# An antibody Fv against holo-[acyl-carrier-protein] synthase

Charged and greasy side chains lie side by side at this site on bacterial holo-[acyl-carrier-protein] synthase. A binder has to cover aromatic rings on a largely helical surface while compensating the neighbouring arginines and carboxylates for the water they lose. All structures and binding changes here are computed, not measured at the bench.

Target sequence: MIVGLGIDVARVDRIEDYLNRFGDRFIARVCTESEQREAARYSHTKSKANHLAGRIAAKEAASKALGTGFSGGVSWKDFEIVRQAGGCPLLRATGVAAQKMSQRGVSNVVLSISHDGGIAAAVVVFEGE

Starting Fv: VH: QVQLQQSGPGLVKPSQTLSLTCAISGDSNSLRSHEWNWIRQSPSRGLEWLGRIYPFLGWKNDYALSVKSRITINPDTSKNQFSLQLNSVTPEDTAVYYCARDADDDPDVFGIWGQGTLVTVSS VL: DIQMTQSPSSLSASVGDRVTITCRASQTVRAYLAWYQQKPGKAPKLLIYAASTLQSGVPSRFSGSGSGTDFTLTISSLQPEDFATYYCQQAWNPPTFGQGTKVEIK

Structure prediction before any mutation:
Amino acid sequence: MIVGLGIDVARVDRIEDYLNRFGDRFIARVCTESEQREAARYSHTKSKANHLAGRIAAKEAASKALGTGFSGGVSWKDFEIVRQAGGCPLLRATGVAAQKMSQRGVSNVVLSISHDGGIAAAVVVFEGE
Amino acid sequence: QVQLQQSGPGLVKPSQTLSLTCAISGDSNSLRSHEWNWIRQSPSRGLEWLGRIYPFLGWKNDYALSVKSRITINPDTSKNQFSLQLNSVTPEDTAVYYCARDADDDPDVFGIWGQGTLVTVSS
Amino acid sequence: DIQMTQSPSSLSASVGDRVTITCRASQTVRAYLAWYQQKPGKAPKLLIYAASTLQSGVPSRFSGSGSGTDFTLTISSLQPEDFATYYCQQAWNPPTFGQGTKVEIK
């Protein structure tokens, strides 16, 4: 049974602007340590912004699927995007986000990320009960 | 010359909500181009960053873990202000509260501070 | 959160003395460290950011050094207006402050 659904889009150029203004501390605000290490593999600001746009869209979509946004103690780092071999992204949750997901009966999370035309899009589905 | 002017009550009863406002003068468009913080100071706890509001794909908040469940920071672009609400206060929330803007060259450093507001939580 | 520990908690010094205050982070903050001066009844005033960059309008007798976890604020020749409390603040994420170092006249 679907117990939550979220979609979000992020413009790569706006994330690039934020990277140019704030650098690696922007990444440290929104990314877990593992995500920061993966982002560091991108040497050019534009390619790094494209990568981060997908991660940010996924976390925003997850917060929408939870119904909270980033409120009530739910924060960016409560969500972690992990890439499997073969490129399939997974979403993990910790902290307050994980607690709220458990309270809603979430047992599985499905995530898809796509990029085109300077836009990253993400869909998150919570399944449970 | 950018200045931050704080307002709000200095006495709040336990279990009620602490509410403060910080007005920005000297730059009518600065709210959307900078980051806006609340920091408090008490003799027992020293300086504590409470949270911020900043423009990033809309308005975003980051809150300190210690107050994350009780705090809200909102912008008011029409009044060039931002606010603090802290719910369910106890005497441990007694402190001088400051609003602050980021430094020009460093978004996580506080270059401009309000005058401070002593808020006492007491019955 | 990253804990910041200052040393010493207080010190007494005379005008003209060289004063050194240290700050240790519980984990690396790279070079993202700031120093503030605070006088009674006033808001903190930014002195140094990025470990060693002097804020505009701050006298050159103030200097900062360090990286990683260990940082130092130095006042090369203490002046009467420098008797205050000094705070370090890591600017990595989320911001946290040291407990302060009070510099008193002796």
């Amino acid at each position: 049974m679907i117990v939550g659904l979220g979609i979000d889009v992020a413009r790569v150029d706006r994330i690039e602007d934020y990277l140019n203004r704030f650098g690696d501390r922007f990444i440290a605000r929104v990314c877990t340590e593992s995500e920061q290490r993966e982002a560091a593999r991108y040497s050019h600001t534009k390619s790094k912004a494209n990568h981060l746009a997908g991660r940010i869209a996924a976390k925003e979509a997850a917060s929408k699927a939870l119904g909270t946004g980033f409120s009530g103690g739910v924060s960016w780092k409560d969500f972690e995007i992990v890439r499997q071999a073969g490129g399939c992204p997974l979403l993990r949750a910790t902290g307050v986000a994980a607690q709220k997901m458990s309270q809603r009966g979430v047992s599985n999370v499905v995530l898809s990320i796509s990029h085109d035309g300077g836009i990253a899009a993400a869909v998150v589905v919570f399944e449970g009960e | 010359q950018v200045q931050l002017q704080q307002s709000g009550p200095g006495l709040v009863k336990p279990s009620q909500t602490l509410s403060l406002t910080c007005a920005i003068s000297g730059d009518s468009n600065s709210l959307r181009s900078h980051e806006w913080n609340w920091i408090r100071q008490s003799p027992s706890r020293g300086l504590e960053w409470l949270g911020r509001i900043y423009p990033f794909l809309g308005w975003k908040n980051d809150y300190a873990l210690s107050v994350k469940s009780r705090i809200t920071i909102n912008p008011d672009t029409s009044k060039n202000q931002f606010s603090l609400q802290l719910n369910s206060v106890t005497p441990e929330d007694t402190a001088v509260y400051y609003c602050a803007r980021d430094a020009d060259d460093d978004p996580d450093v506080f270059g401009i501070w309000g005058q401070g507001t002593l808020v006492t939580v007491s019955s | 959160d990253i804990q910041m520990t200052q040393s010493p908690s207080s010190l007494s010094a005379s005008v003209g003395d060289r004063v050194t205050i240290t700050c240790r982070a519980s984990q690396t903050v790279r070079a993202y460290l700031a120093w503030y001066q605070q006088k009674p009844g006033k808001a903190p005033k930014l002195l140094i950011y990025a470990a060693s960059t002097l804020q505009s309008g701050v006298p050159s007798r103030f200097s900062g050094s360090g990286s990683g976890t260990d940082f130092t604020l130095t006042i090369s020749s203490l002046q009467p207006e420098d008797f205050a409390t000094y705070y370090c603040q890591q600017a990595w994420n989320p911001p946290t402050f040291g407990q302060g170092t009070k510099v008193e006249i002796k």

Binder residues carry H: for the heavy chain or L: for the light chain, and target residues have no prefix. Numbering runs sequentially along each chain and follows no antibody scheme. Each variant is built on, and compared with, the parent sequence, meaning the best design up to that point.

## The heavy-chain loops, from Arg14 to Arg29

Predicted binding drops with H:p.Tyr54Met. In the parent, this CDR-H2 tyrosine only grazes Tyr18, Arg29 and Trp76, yet with methionine the Fv cannot be placed reliably on the target. Such light contacts do not explain the loss, though the rigid ring may support the loop in a way that a flexible thioether cannot. The tyrosine stays.

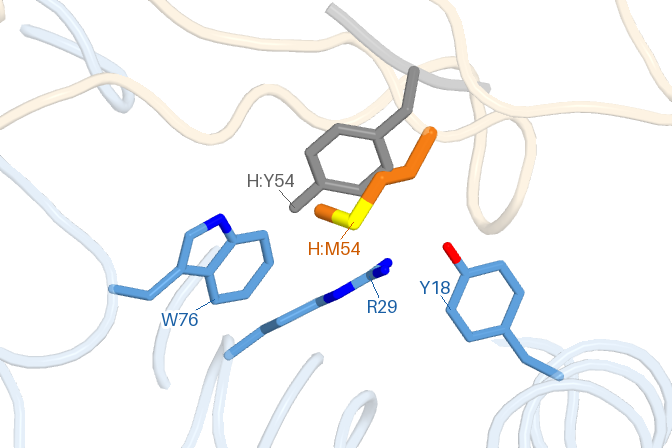
H:p.Tyr54Met is shown with the old side chain in gray, the new one in orange, and target residues Tyr18, Arg29 and Trp76 in blue. In every panel, a dashed line is a polar contact in that particular model; a bond that most other predictions lack is treated as absent in the text.

Swap in H:p.Asp108Asn and the Fv is expected to bind much like the parent sequence. The CDR-H3 aspartate forms salt bridges with Arg25 and Arg29, whereas the neutral amide keeps only a hydrogen bond to Arg29. Meanwhile H:Asp62 picks up a salt bridge with Arg29, which may offset the missing charge. The change is not carried forward.

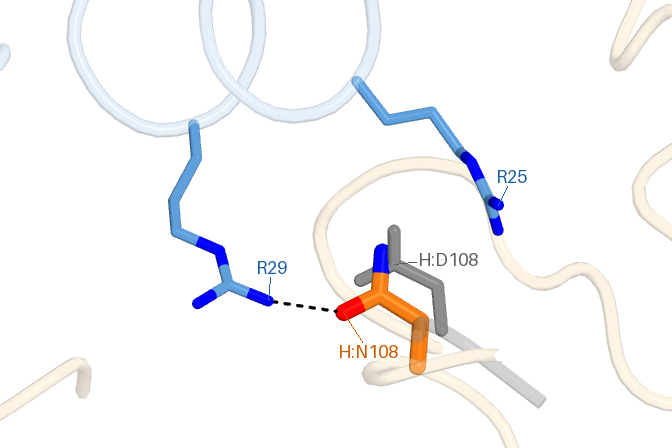
H:p.Asp108Asn is shown beside target Arg25 and Arg29.

Set against the parent sequence, H:p.Leu57Val underperforms in the prediction. The CDR-H2 leucine brushes Arg14, Ile15, Ile56 and Glu60, while valine settles against Arg14 alone. A shorter, beta-branched side chain probably gives up reach across this patch, and firmer contact with Arg14 does not seem to repay that. Leucine is retained.

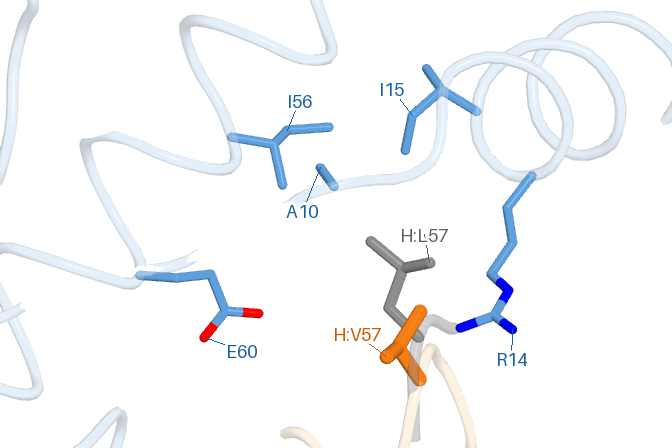
H:p.Leu57Val is drawn among target Ala10, Arg14, Ile15, Ile56 and Glu60.

Carrying H:p.Pro107Thr, the Fv is modelled to bind about as well as its parent. Proline in CDR-H3 rests against Phe22, and threonine does the same. The contact apparently needs neither proline's ring nor its backbone restraint, but threonine adds no new partner, and the parent sequence is unchanged.

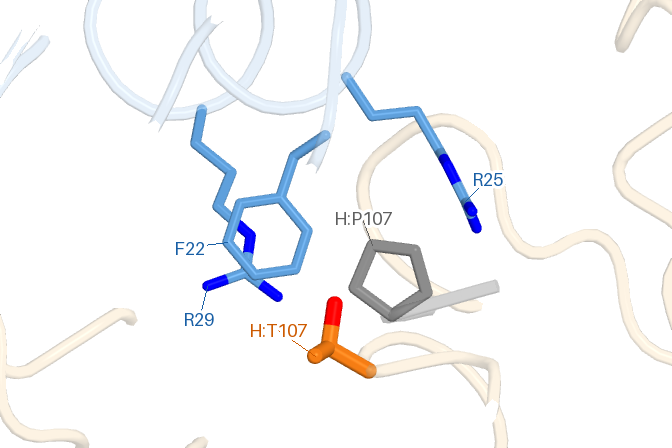
H:p.Pro107Thr appears with target Phe22, Arg25 and Arg29.

The predicted effect of H:p.Pro107Arg on binding is positive. Arginine preserves proline's contact with Phe22 and extends along Arg29, and its neighbour H:Asp108 now also lies against Arg25. Bringing positive charges together should cost something, but guanidinium groups can stack, particularly with carboxylates nearby. The extra packing plausibly outweighs the repulsion. This variant becomes the parent sequence.

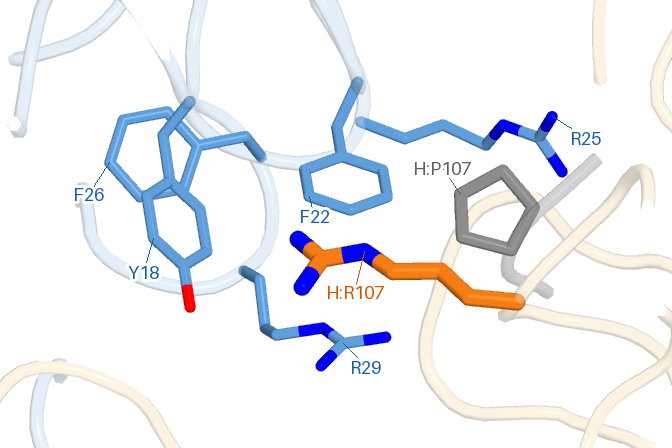
H:p.Pro107Arg is shown with target Tyr18, Phe22, Arg25, Phe26 and Arg29.

## The side chains facing Asp24, Arg25 and Trp76

Computed binding falls sharply with L:p.Tyr32Met. The CDR-L1 tyrosine hydrogen-bonds to Asp24 and lies across both Asp24 and Arg25, while the methionine variant has no dependable bound arrangement. Methionine offers neither a hydrogen-bond donor nor a flat face, so hydrophobic bulk alone seems a poor match for this charged stretch of helix. The change is dropped.

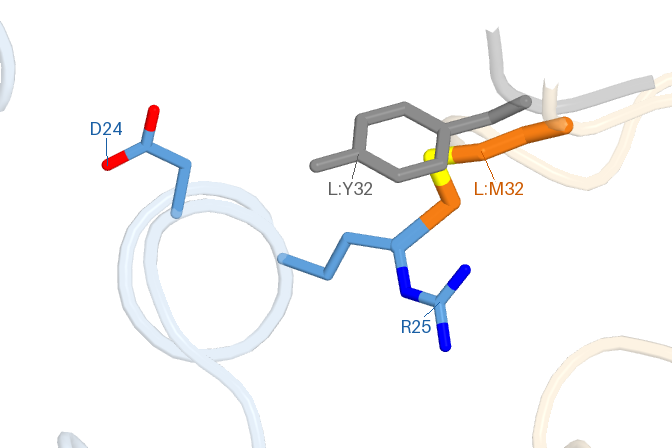
L:p.Tyr32Met is drawn next to target Asp24 and Arg25.

Put in H:p.Tyr54Asp and the Fv ends up a far weaker predicted binder. In the current parent, H:Tyr54 makes a hydrogen bond to Trp76. With aspartate, the complex is too uncertain for contacts to be read. An acid might look attractive near Arg29, but both methionine and aspartate fall short here, which suggests that tyrosine's combination of ring, length and hydroxyl is what fits. The parent keeps it.

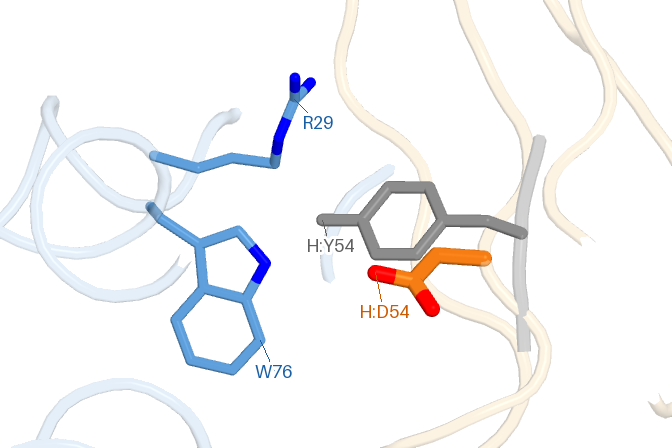
H:p.Tyr54Asp is shown with target Arg29 and Trp76.

In modelled binding, L:p.Trp92Glu stands far below the parent sequence. The CDR-L3 indole covers Asp24, Arg25 and Ala28, about a turn of helix, and the glutamate variant finds no convincing placement. Glutamate could in principle pair with Arg25, but it removes a broad packing surface and brings negative charge toward Asp24. Either could contribute to the loss, and tryptophan stays.

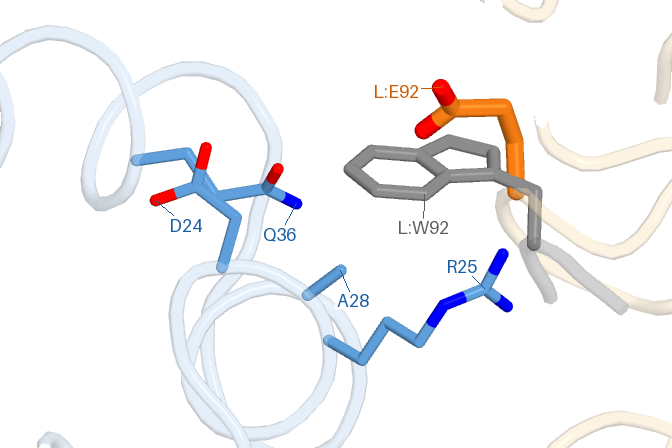
L:p.Trp92Glu appears with target Asp24, Arg25, Ala28 and Gln36.

Carrying L:p.Arg30Lys, the Fv is predicted to bind better than its parent. Arginine at this CDR-L1 position forms a salt bridge with Asp24, and so does lysine. The smaller ammonium group may sit more comfortably, but the contacts themselves do not account for the gain. The lysine joins H:Arg107 in the new parent sequence.

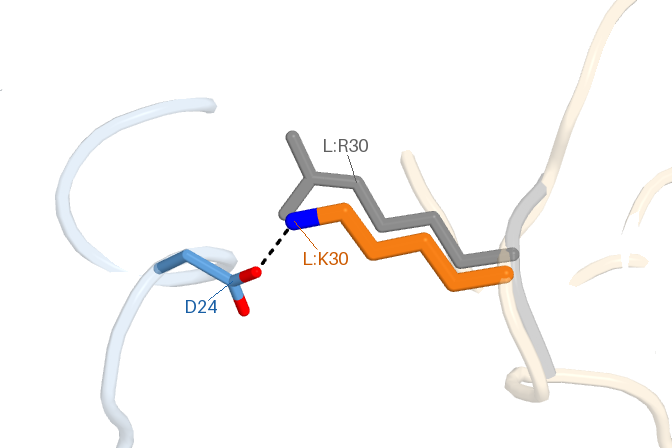
L:p.Arg30Lys is shown opposite target Asp24.

On this new parent, the computed effect of L:p.Tyr32Met on binding is again strongly negative. Tyrosine still donates its hydrogen bond to Asp24 and covers Asp24 and Arg25, and methionine again leaves the docking unresolved. Having lysine nearby at L:30 evidently does not make up for what is removed, so the tyrosine remains.

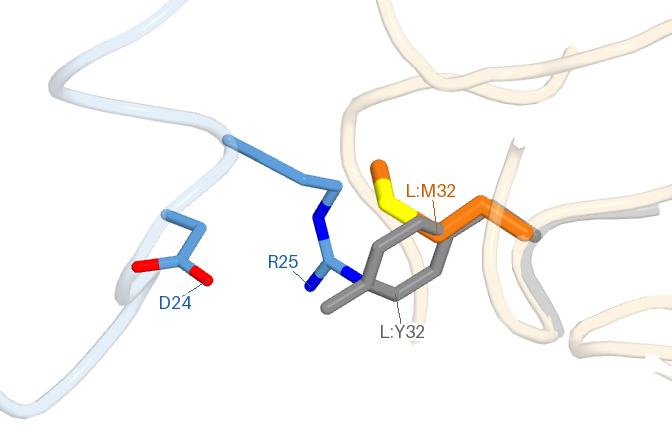
L:p.Tyr32Met is shown with target Asp24 and Arg25.

Expected binding drops steeply with H:p.Phe56Lys. This CDR-H2 phenylalanine nestles among Ile15, Tyr18, Phe26 and Trp76, a distinctly hydrophobic cluster. The lysine variant yields no trustworthy complex. In the parent's arrangement it would have to put a charge where the ring sits, and the likely price is lost aromatic packing plus the cost of stripping water from the amine. Phenylalanine is kept.

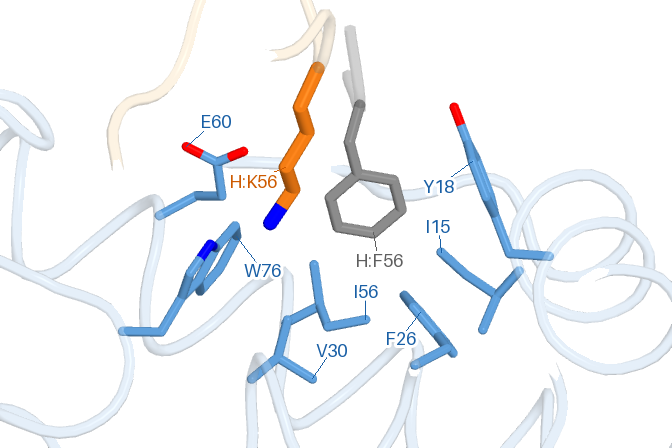
H:p.Phe56Lys, with the variant laid onto the earlier design's pose, is shown among target Ile15, Tyr18, Phe26, Val30, Ile56, Glu60 and Trp76.

## Around Arg25 and the strand from Asp8 to Ala10

Swap in L:p.Ala91Gly and the Fv comes out a weaker binder in the prediction. The CDR-L3 alanine hydrogen-bonds to Arg25 through its backbone, whereas glycine makes only glancing contact with that residue. Glycine has the same backbone groups available, so the effect is probably conformational: without the methyl group, the loop may hold them less steadily in place. Alanine is retained.

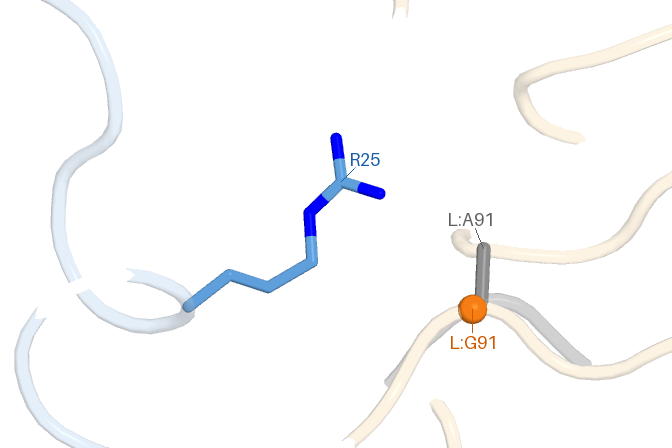
L:p.Ala91Gly is drawn beside target Arg25.

Compared with the parent sequence, H:p.Leu57Arg comes out ahead in predicted binding. Leucine in this parent leans on Arg14. Arginine instead forms salt bridges with Asp8 and Glu60, hydrogen-bonds to the backbone of Val9, and lies against Ala10 and Ile56. Its long stem appears to suit the nonpolar residues while delivering a charged tip to the acids. This also fits the loss with valine, which has neither the reach nor the charge. The change is carried forward.

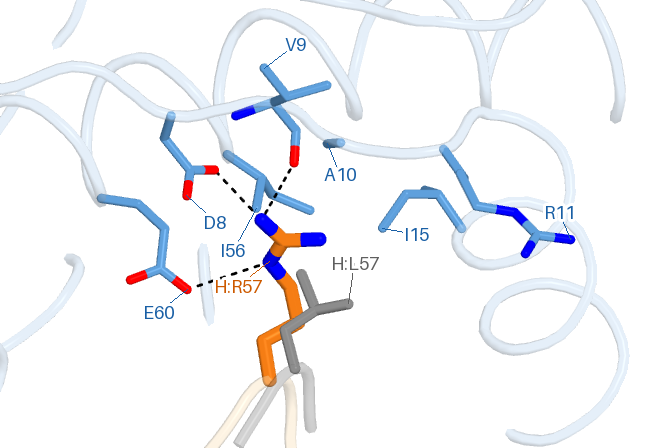
H:p.Leu57Arg is shown with target Asp8, Val9, Ala10, Arg11, Ile15, Ile56 and Glu60.

Carrying L:p.Tyr32Asn, the Fv is modelled to bind worse than this updated parent. Asparagine still lies against Arg25 and makes a hydrogen bond to it, but tyrosine's hydrogen bond and packing with Asp24 disappear. The backbone bond from L:Ala91 to Arg25 is lost too. The setback is milder than with methionine, although the parents differ, which hints that a polar group recovers part of tyrosine's role. Tyrosine stays.

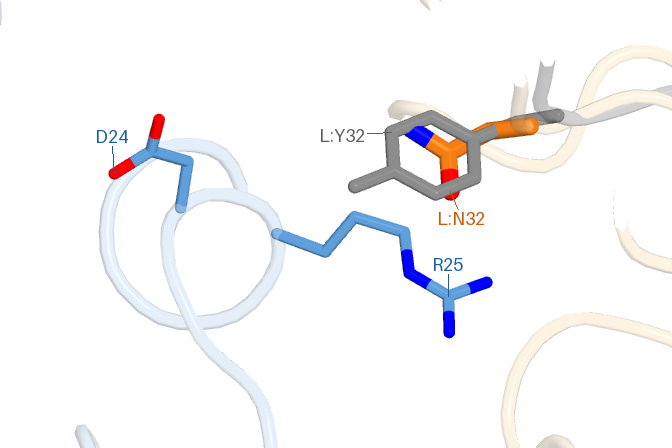
L:p.Tyr32Asn appears beside target Asp24 and Arg25.

## The interface as a whole

The best design combines H:p.Pro107Arg, L:p.Arg30Lys and H:p.Leu57Arg. It is predicted to bind far better than the starting Fv, and its interface is modelled with confidence.

Final Fv: VH: QVQLQQSGPGLVKPSQTLSLTCAISGDSNSLRSHEWNWIRQSPSRGLEWLGRIYPFRGWKNDYALSVKSRITINPDTSKNQFSLQLNSVTPEDTAVYYCARDADDDRDVFGIWGQGTLVTVSS VL: DIQMTQSPSSLSASVGDRVTITCRASQTVKAYLAWYQQKPGKAPKLLIYAASTLQSGVPSRFSGSGSGTDFTLTISSLQPEDFATYYCQQAWNPPTFGQGTKVEIK

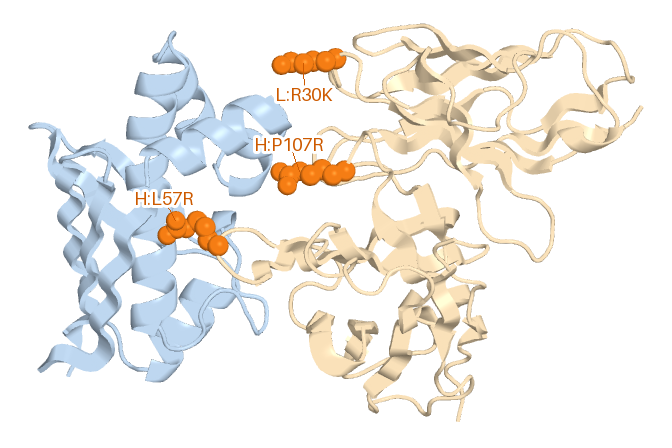
The whole final complex is shown with the target in pale blue, the binder in pale orange, and the side chains that differ from the start as orange spheres.

The predictions favor aromatic side chains as the foundation of this interface. H:Phe56 sits against Tyr18, Phe26 and Trp76, and H:Tyr54 hydrogen-bonds to Trp76. L:Tyr32 and L:Trp92 cover the helix at Asp24 and Arg25, with alanine preferred to glycine at L:91, where the backbone meets Arg25.

Around those rings, they favor long basic side chains in particular places: arginine at H:57 to reach Asp8 and Glu60, arginine at H:107 to span Phe22 and Arg29, and lysine at L:30 opposite Asp24. Target Arg25 and Arg29 are met by an acidic group made up of H:Glu35, H:Asp106 and H:Asp108, although a neutral amide at H:108 is tolerated in the starting design. H:Lys60 and H:Lys68 add salt bridges to Glu60 and Asp78 respectively, but no variant tests their worth.

The changes to avoid, on these predictions, are putting a charge into the hydrophobic cluster, shortening H:57, and trading the interface rings for flexible or small polar side chains. That includes acids, even where a nearby target arginine seems to invite one.